# Designing a minibinder against a DUF5710 domain-containing protein

The target is a DUF5710 domain-containing protein from Acetobacter pasteurianus.

Target sequence: MCEKQNLIEQKIIANVLVDNKKILFYLDLFSERCFSTDLHNDIAEIIYKKILSKELADPINLIEDFKRLETLKNNGGTKYIAEILLSIKDDYMNKLDIKYPSIENLKRIYLSVPYNEKDIVKYLGAKWDGYAKIWYVPSNVDPNLFSRWFTITEDKTNKS

Starting binder sequence: MSKKRRKKLKEWKKEKGKFKRESAKLKKEVDEMDDEEEIEEKLKKYFKLVKKNYNKNLKLIKN

Modelled complex:
């Protein structure tokens, strides 16, 4: 695969390991296995599951989970995790602002979210539609996490 | 630009340079290592450094 794409994916993973809130900018990559390699998708899945459990996902807390990955063992083991973190050494100084990829052509499920619950849905992966002024679930995120916020629509009745 | 703000910018550039040098040193060391446990120890130390500097940069940017 392209070395430039591999490096970009390493930087995305590193950004999320350093600041877990940044997963919201890359949620389709983490939740739908949309990275380019099984190695990156396996690493991302461990990170995603830890964050969904509301636990800190960082290399210290996750190193034993990473070490059990066969894809990681076959690609340098812990040395590769170090390589991931080192990928941001030149960009660290710029706030780690890697822009979130567009998901415009993906299906959206709209949510009715009380103001005092905005942080919860944001953490779970919902996005804000600034034009429509409404929260929505990107198609790369499991909508069952948001069932208590679903609006009553015709699409909801056809869910089955 | 105020004297206090100019002092903060100078401090930021110094810390940024230090971080880049430490990161480059770690990369060279890791490239030469074969021992998984030794690499794991270096990784944990490096992550703590990255996190510390990230938190410093967040404070500077918020102001």
């Amino acid at each position: 695969m392209c070395e430039k794409q591999n490096l970009i994916e390493q930087k995305i993973i590193a950004n999320v390991l350093v600041d877990n809130k940044k997963i919201l900018f890359y949620l389709d990559l983490f939740s739908e296995r949309c990275f380019s390699t099984d190695l990156h998708n396996d690493i991302a899945e461990i990170i995603y599951k830890k964050i969904l459990s509301k636990e800190l996902a960082d290399p210290i807390n996750l190193i034993e989970d990473f070490k059990r990955l066969e894809t990681l063992k076959n690609n340098g083991g812990t040395k590769y995790i170090a390589e991931i973190l080192l990928s941001i050494k030149d960009d660290y100084m710029n706030k780690l602002d890697i822009k979130y990829p567009s998901i415009e052509n993906l299906k959206r499920i709209y949510l009715s979210v009380p103001y005092n619950e905005k942080d919860i849905v944001k953490y779970l992966g919902a996005k804000w539609d600034g034009y429509a002024k409404i929260w929505y679930v990107p198609s790369n995120v499991d909508p069952n996490l948001f069932s208590r916020w679903f609006t009553i629509t015709e699409d909801k009745t056809n869910k089955s | 630009m105020s004297k206090k703000r100019r002092k903060k910018l100078k401090e930021w550039k110094k810390e940024k340079g230090k971080f880049k040098r430490e990161s480059a040193k770690l990369k060279k060391e890791v490239d030469e290592m074969d021992d998984e446990e030794e690499i794991e120890e270096k990784l944990k130390k490096y992550f703590k450094l990255v996190k510390k500097n990230y938190n410093k940069n967040l404070k500077l940017i918020k102001n």

All structures and binding outcomes described here are computed predictions, not laboratory measurements.

## The target surface from T78 to K89

Step 1 introduces I39W and N57V, and with these mutations in place the binder is predicted to fall far short of the starting design. Originally, binder I39 rests against target T78 and K79, and binder N57 hydrogen-bonds to target Y92. The variant cannot be placed reliably on the target. Tryptophan may be too bulky for its site, and valine has no polar side chain to keep the hydrogen bond. The starting design is retained.

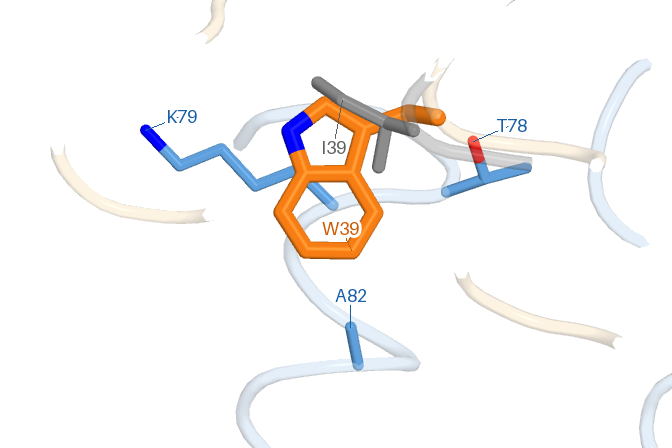
I39W beside target T78, K79 and A82, with the old side chain in gray, the new one in orange and target residues in blue. Each close-up shows one of several predicted models, with close polar atoms joined by dashes; the text counts only contacts that most of the models share.

Upon K27E and Y46F in step 2, the complex is predicted to form about as readily as before. Binder E27 adds a salt bridge to target K89, while binder F46 lies against target L85 and L86 just as the tyrosine does. The added charge pair brings no net gain here, and neither mutation is kept.

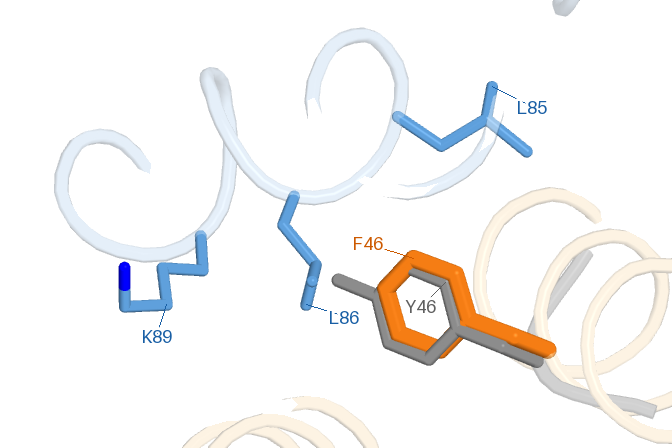
Y46F with target L85, L86 and K89.

In step 3, the I39L and N53L variant is predicted to bind more tightly than the starting design. Binder L39 keeps the contacts with target T78 and K79, and binder L53 settles against target Y92, which the asparagine only grazes. The binder's first helix also gains contacts with target M93 and L96. Leucine plausibly suits the aromatic surface of target Y92, although either mutation could be responsible. Both are carried forward.

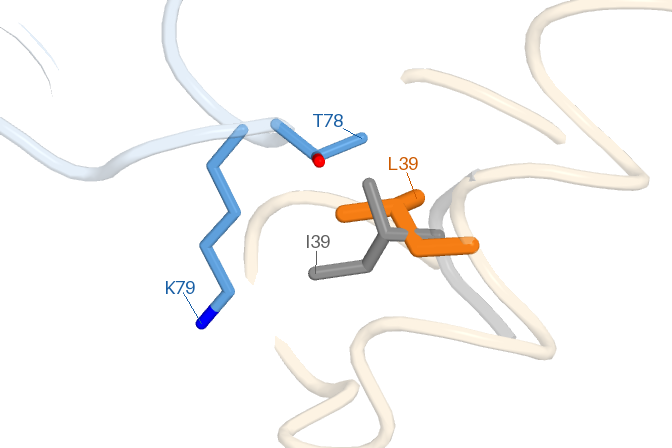
I39L next to target T78 and K79.

With K20R, L39Y and Y46L in step 4, the binder is expected to underperform the best design so far. Binder R20 still meets target M93, and binder L46 touches target A82 as well as L85 and L86. Binder Y39, however, loses target K79 and only brushes T78, suggesting that a large ring fits poorly there. The mutations are dropped.

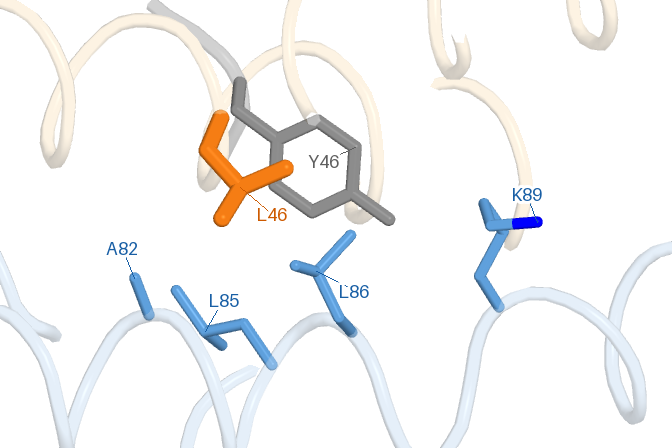
Y46L among target A82, L85, L86 and K89.

Upon K44M, Y46E and V50I in step 5, the modelled complex forms far less readily. Binder M44 extends from target I60 to P59 and I63, and binder I50 reaches target L85 and I88 in addition to Y92. Binder E46 hydrogen-bonds to the backbone of target L86, but it also sets a charge against nonpolar side chains, a cost that may outweigh the added contacts. None is kept.

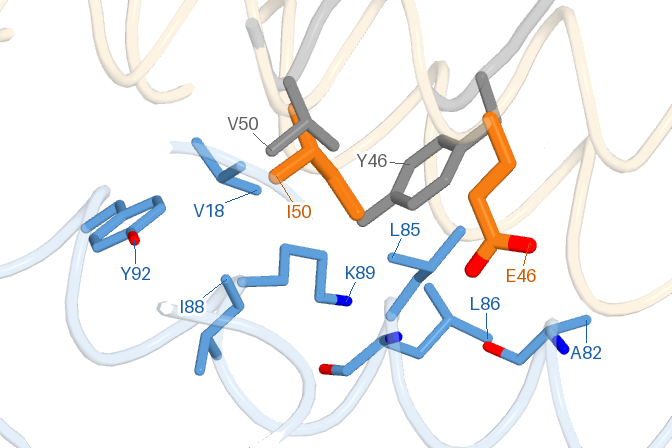
V50I and Y46E near target residues including L85, L86, I88 and Y92.

## The middle of the binder's second helix

In step 6, the L39W and F47M variant is predicted to bind far less tightly than the best design so far. It has no dependable modelled position and is discarded. Binder F47 normally spans target L17, V18, D58, P59, I60 and L85, and a flexible methionine may replace that broad ring poorly. The tryptophan at binder position 39 is an equally plausible cause.

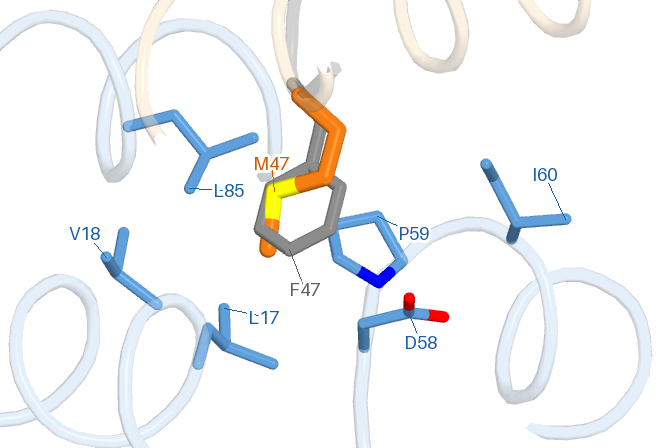
F47M with target L17, V18, D58, P59, I60 and L85.

With F19W, E40N and Y46W in step 7, the binder is predicted to trail the best design so far. Binder N40 gives up a salt bridge to target K67 and hydrogen-bonds to target T78 instead. Binder W19 loses target Y92, and binder W46 loses target L85, so larger rings do not necessarily preserve what smaller ones cover. The variant is set aside.

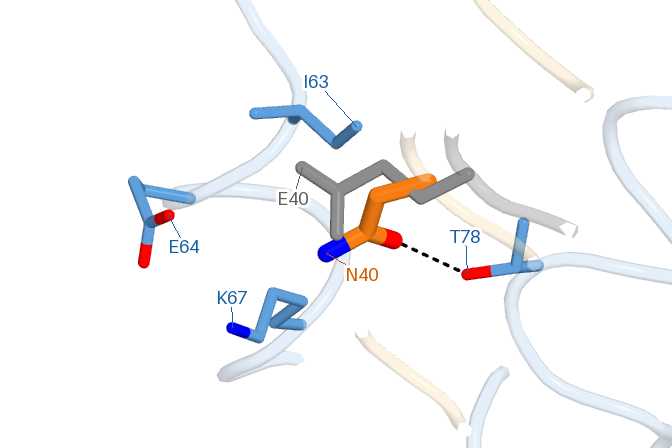
E40N near target I63, E64, K67 and T78.

Upon L43A and V50A in step 8, the complex is predicted to form more readily. Binder L43 sits against target I81, A82 and L85, and binder V50 against target Y92, whereas the alanines make only glancing contact. The contacts do not explain the gain, though smaller side chains might let the helix seat with less crowding. Both mutations join I39L and N53L in the best design so far.

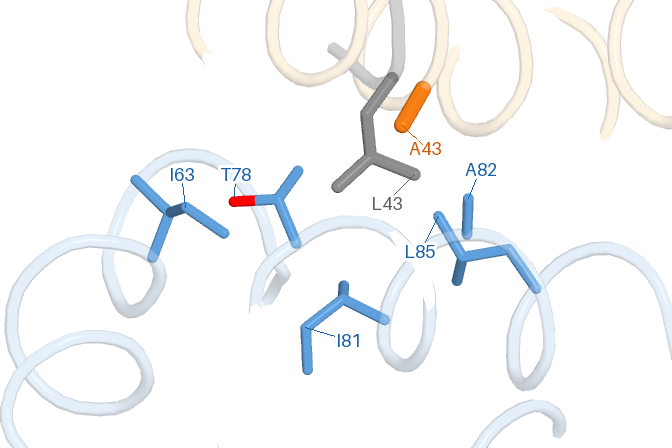
L43A facing target I63, T78, I81, A82 and L85.

## The flanks of the interface

In step 9, the E36R, K44I and Y54I variant is expected to bind far less tightly than the best design so far. No credible bound arrangement emerges, and it is dropped. Before mutation, binder E36 hydrogen-bonds to target T78, binder K44 lies along target I60 and I63, and binder Y54 contacts target V18, K22 and Y92 while hydrogen-bonding to D19. Disturbing polar anchors at both ends of this surface may account for the result.

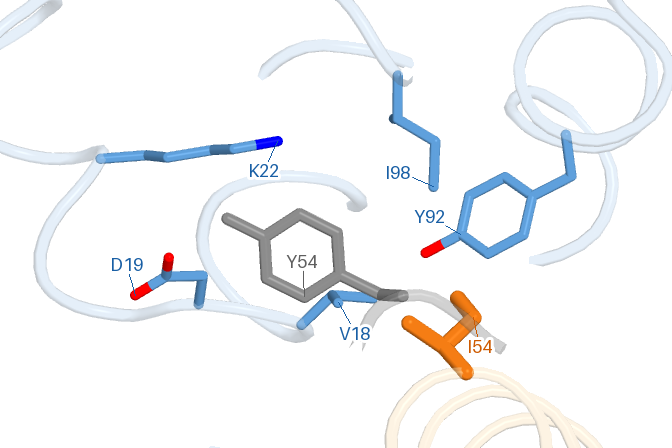
Y54I laid onto the earlier design's pose, with target V18, D19, K22, Y92 and I98.

With E15F and K27E in step 10, the binder is predicted to perform far below the best design so far. Binder E27 again pairs with target K89, which the lysine scarcely reaches, while binder position 15 has no stable target contact before or after. An exposed phenylalanine may be unfavorable, and the contacts of binder L26 with target L86 and binder F47 with target L17 also disappear. Neither mutation is kept.

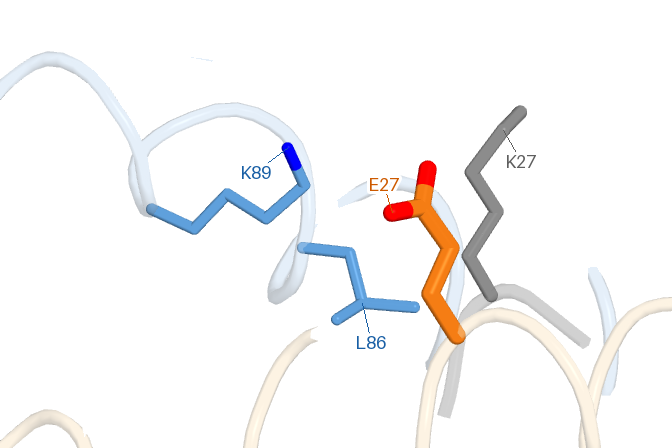
K27E beside target L86 and K89.

Upon L9N and L60F in step 11, the computed complex forms much less readily. Binder L9 and L60, one on each helix, both touch target L96, and neither replacement holds a steady contact. The leucines appear to form a small hydrophobic cradle for that loop residue, and they stay in the design.

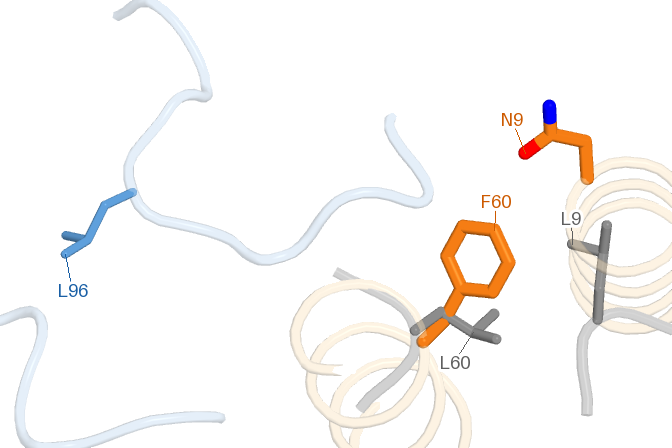
L60F and L9N with target L96.

In step 12, the M33E and L39Y variant is predicted to bind much more weakly than the best design so far. Its position on the target is uncertain, and it is discarded. Binder M33 hydrogen-bonds to target K79 through its backbone, which glutamate could also do in principle. Suspicion therefore falls on another aromatic ring beside target T78 and K79, although the new charge may contribute.

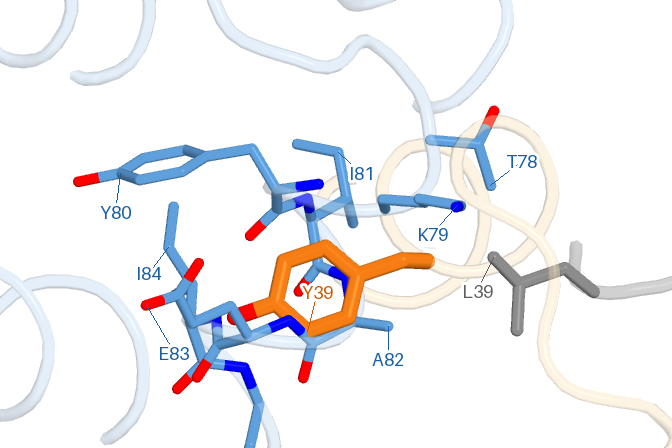
L39Y laid onto the earlier design's pose, with target T78 through L85.

With K16Q and E40R in step 13, the binder is expected to underperform the best design so far by a wide margin. No reliable complex is obtained, and neither mutation is kept. Binder K16 ordinarily contacts target M93 and hydrogen-bonds to its backbone, while binder E40 pairs with target K67. Arginine could turn that pairing into repulsion, despite the acidic target E64 nearby.

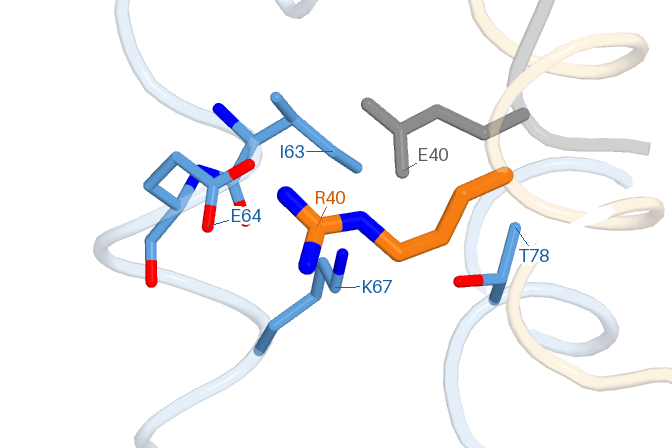
E40R laid onto the earlier design's pose, with target I63, E64, K67 and T78.

## The patch around target V18

Upon L53V and Y54R in step 14, the complex is predicted to form far less readily. Binder R54 loses the tyrosine's hydrogen bond to target D19 and brings a positive charge close to target K22. Binder V53 touches target M93 instead of Y92, and binder F47 loses target L17 and L85. Repulsion and looser packing may both contribute, and the variant is dropped.

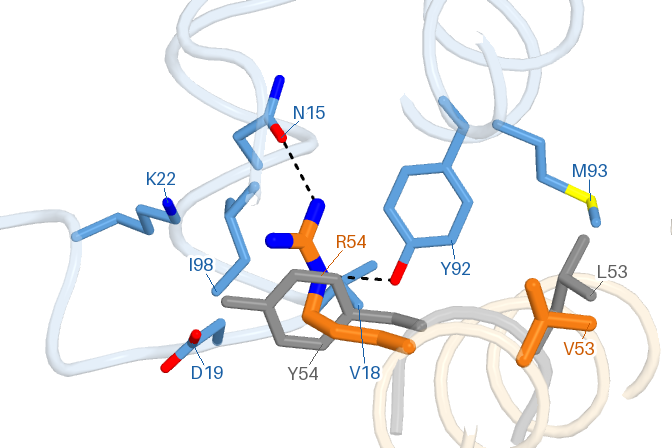
Y54R and L53V with target residues including V18, D19, K22, Y92 and M93.

In step 15, the K16R and K51L variant is computed to bind less tightly than the best design so far. Binder L51 makes firmer contact with target V18. Binder R16 leaves target M93 for a salt bridge with D90, and binder W12 loses target L96. The new charge pair may not repay the lost loop contacts. Both lysines are retained.

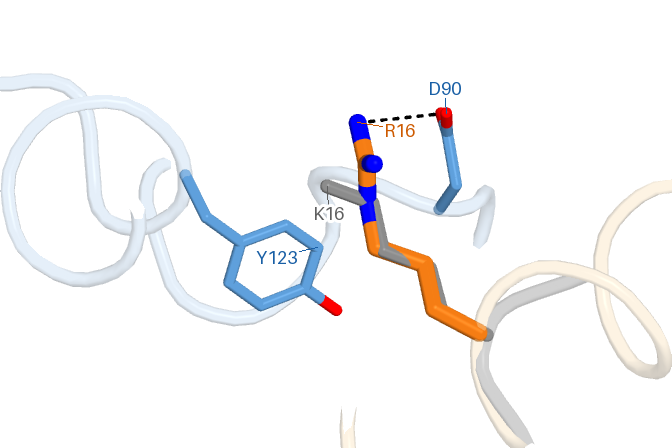
K16R with target D90 and Y123, the old binder laid onto the new pose.

With F47R, K48I and K51A in step 16, the binder is predicted to lag far behind the best design so far. It finds no well-defined placement and is discarded. Binder K48 normally leans on target I60, and binder K51 only skims target V18 and L56. The likeliest cause is F47R, which puts a charge into the largely hydrophobic site lined by target L17, V18, P59 and L85, but it is not tested alone.

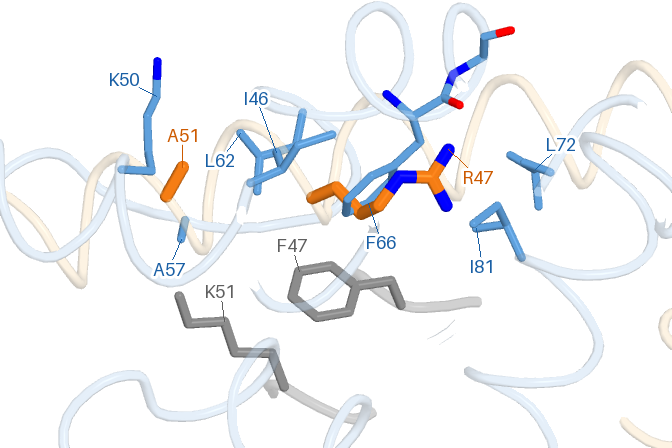
F47R and K51A laid onto the earlier design's pose, with target residues including A57, L62, F66 and I81.

## The target loop from M93 to I98

Upon K16M, K27E and I61N in step 17, the modelled complex forms more readily. Binder M16 gives up a hydrogen bond to target M93 but lies across both M93 and N94, and binder E27 pairs with target K89. Binder N61 exchanges contact with target D97 for a hydrogen bond to the L96 backbone. Binder K20, Y46 and N57 also gain hydrogen bonds. Because K27E appears earlier without a net benefit, closer engagement of the loop is a plausible explanation. All three are carried forward.

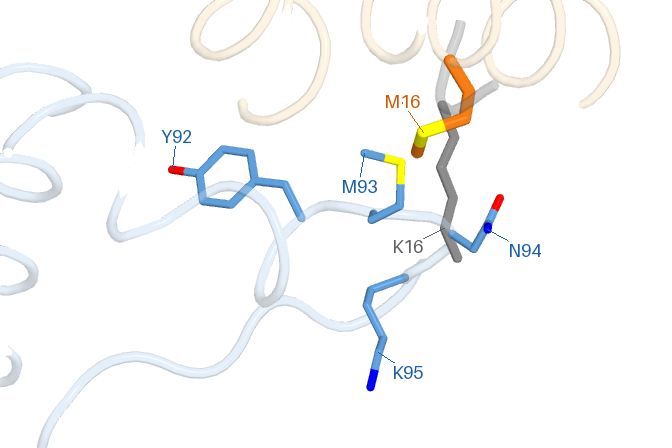
K16M alongside target Y92, M93, N94 and K95.

In step 18, the E36D and N57K variant is predicted to bind less tightly than the best design so far. The shorter binder D36 keeps a hydrogen bond to target T78 but loses the packing. Binder K57 adds contact with target D97 but drops the hydrogen bond to the K95 backbone, while binder W12, M16 and K20 all lose target N94. A poorer fit to the loop may be responsible, and neither mutation is kept.

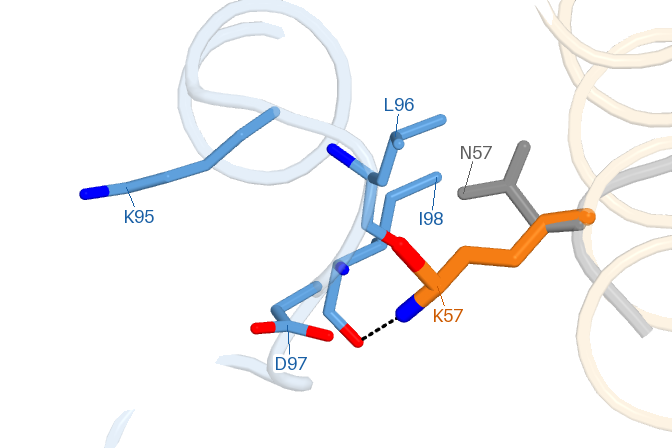
N57K with target K95, L96, D97 and I98.

## The interface as a whole

The best design overall comes from step 17. It carries K16M, K27E, I39L, L43A, V50A, N53L and I61N, and is predicted to bind far better than the starting design, with a confidently modelled interface.

Final binder sequence: MSKKRRKKLKEWKKEMGKFKRESAKLEKEVDEMDDEEELEEKAKKYFKLAKKLYNKNLKLNKN

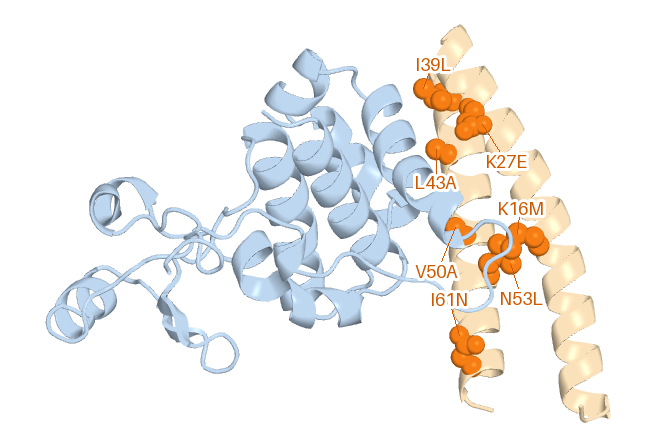
The final complex, with the target in pale blue, the binder in pale orange and side chains that differ from the start as orange spheres.

The predictions favor an aromatic core: binder F47 among target L17, V18, P59 and L85; binder Y46 against target L85 and L86, where phenylalanine also seems tolerated; binder F19 against target K89, Y92 and M93; and binder Y54 hydrogen-bonded to target D19. Beside this core, they favor alanines at binder positions 43 and 50, tested together, and leucine at 39.

At the target loop, the favored design combines nonpolar binder L9, W12 and M16 with binder N57 and N61, which hydrogen-bond to the target backbone. It also retains binder L60. Glutamates at binder positions 36, 40 and 27 meet target T78, K67 and K89 respectively, although an added salt bridge does not guarantee a predicted gain.

Since every step combines mutations, the cautions are inferences. The predictions favor avoiding large rings at binder position 39, charges at 46, 47 and 54, loss of the glutamate at 40, and changes that loosen contact with target M93 through L96.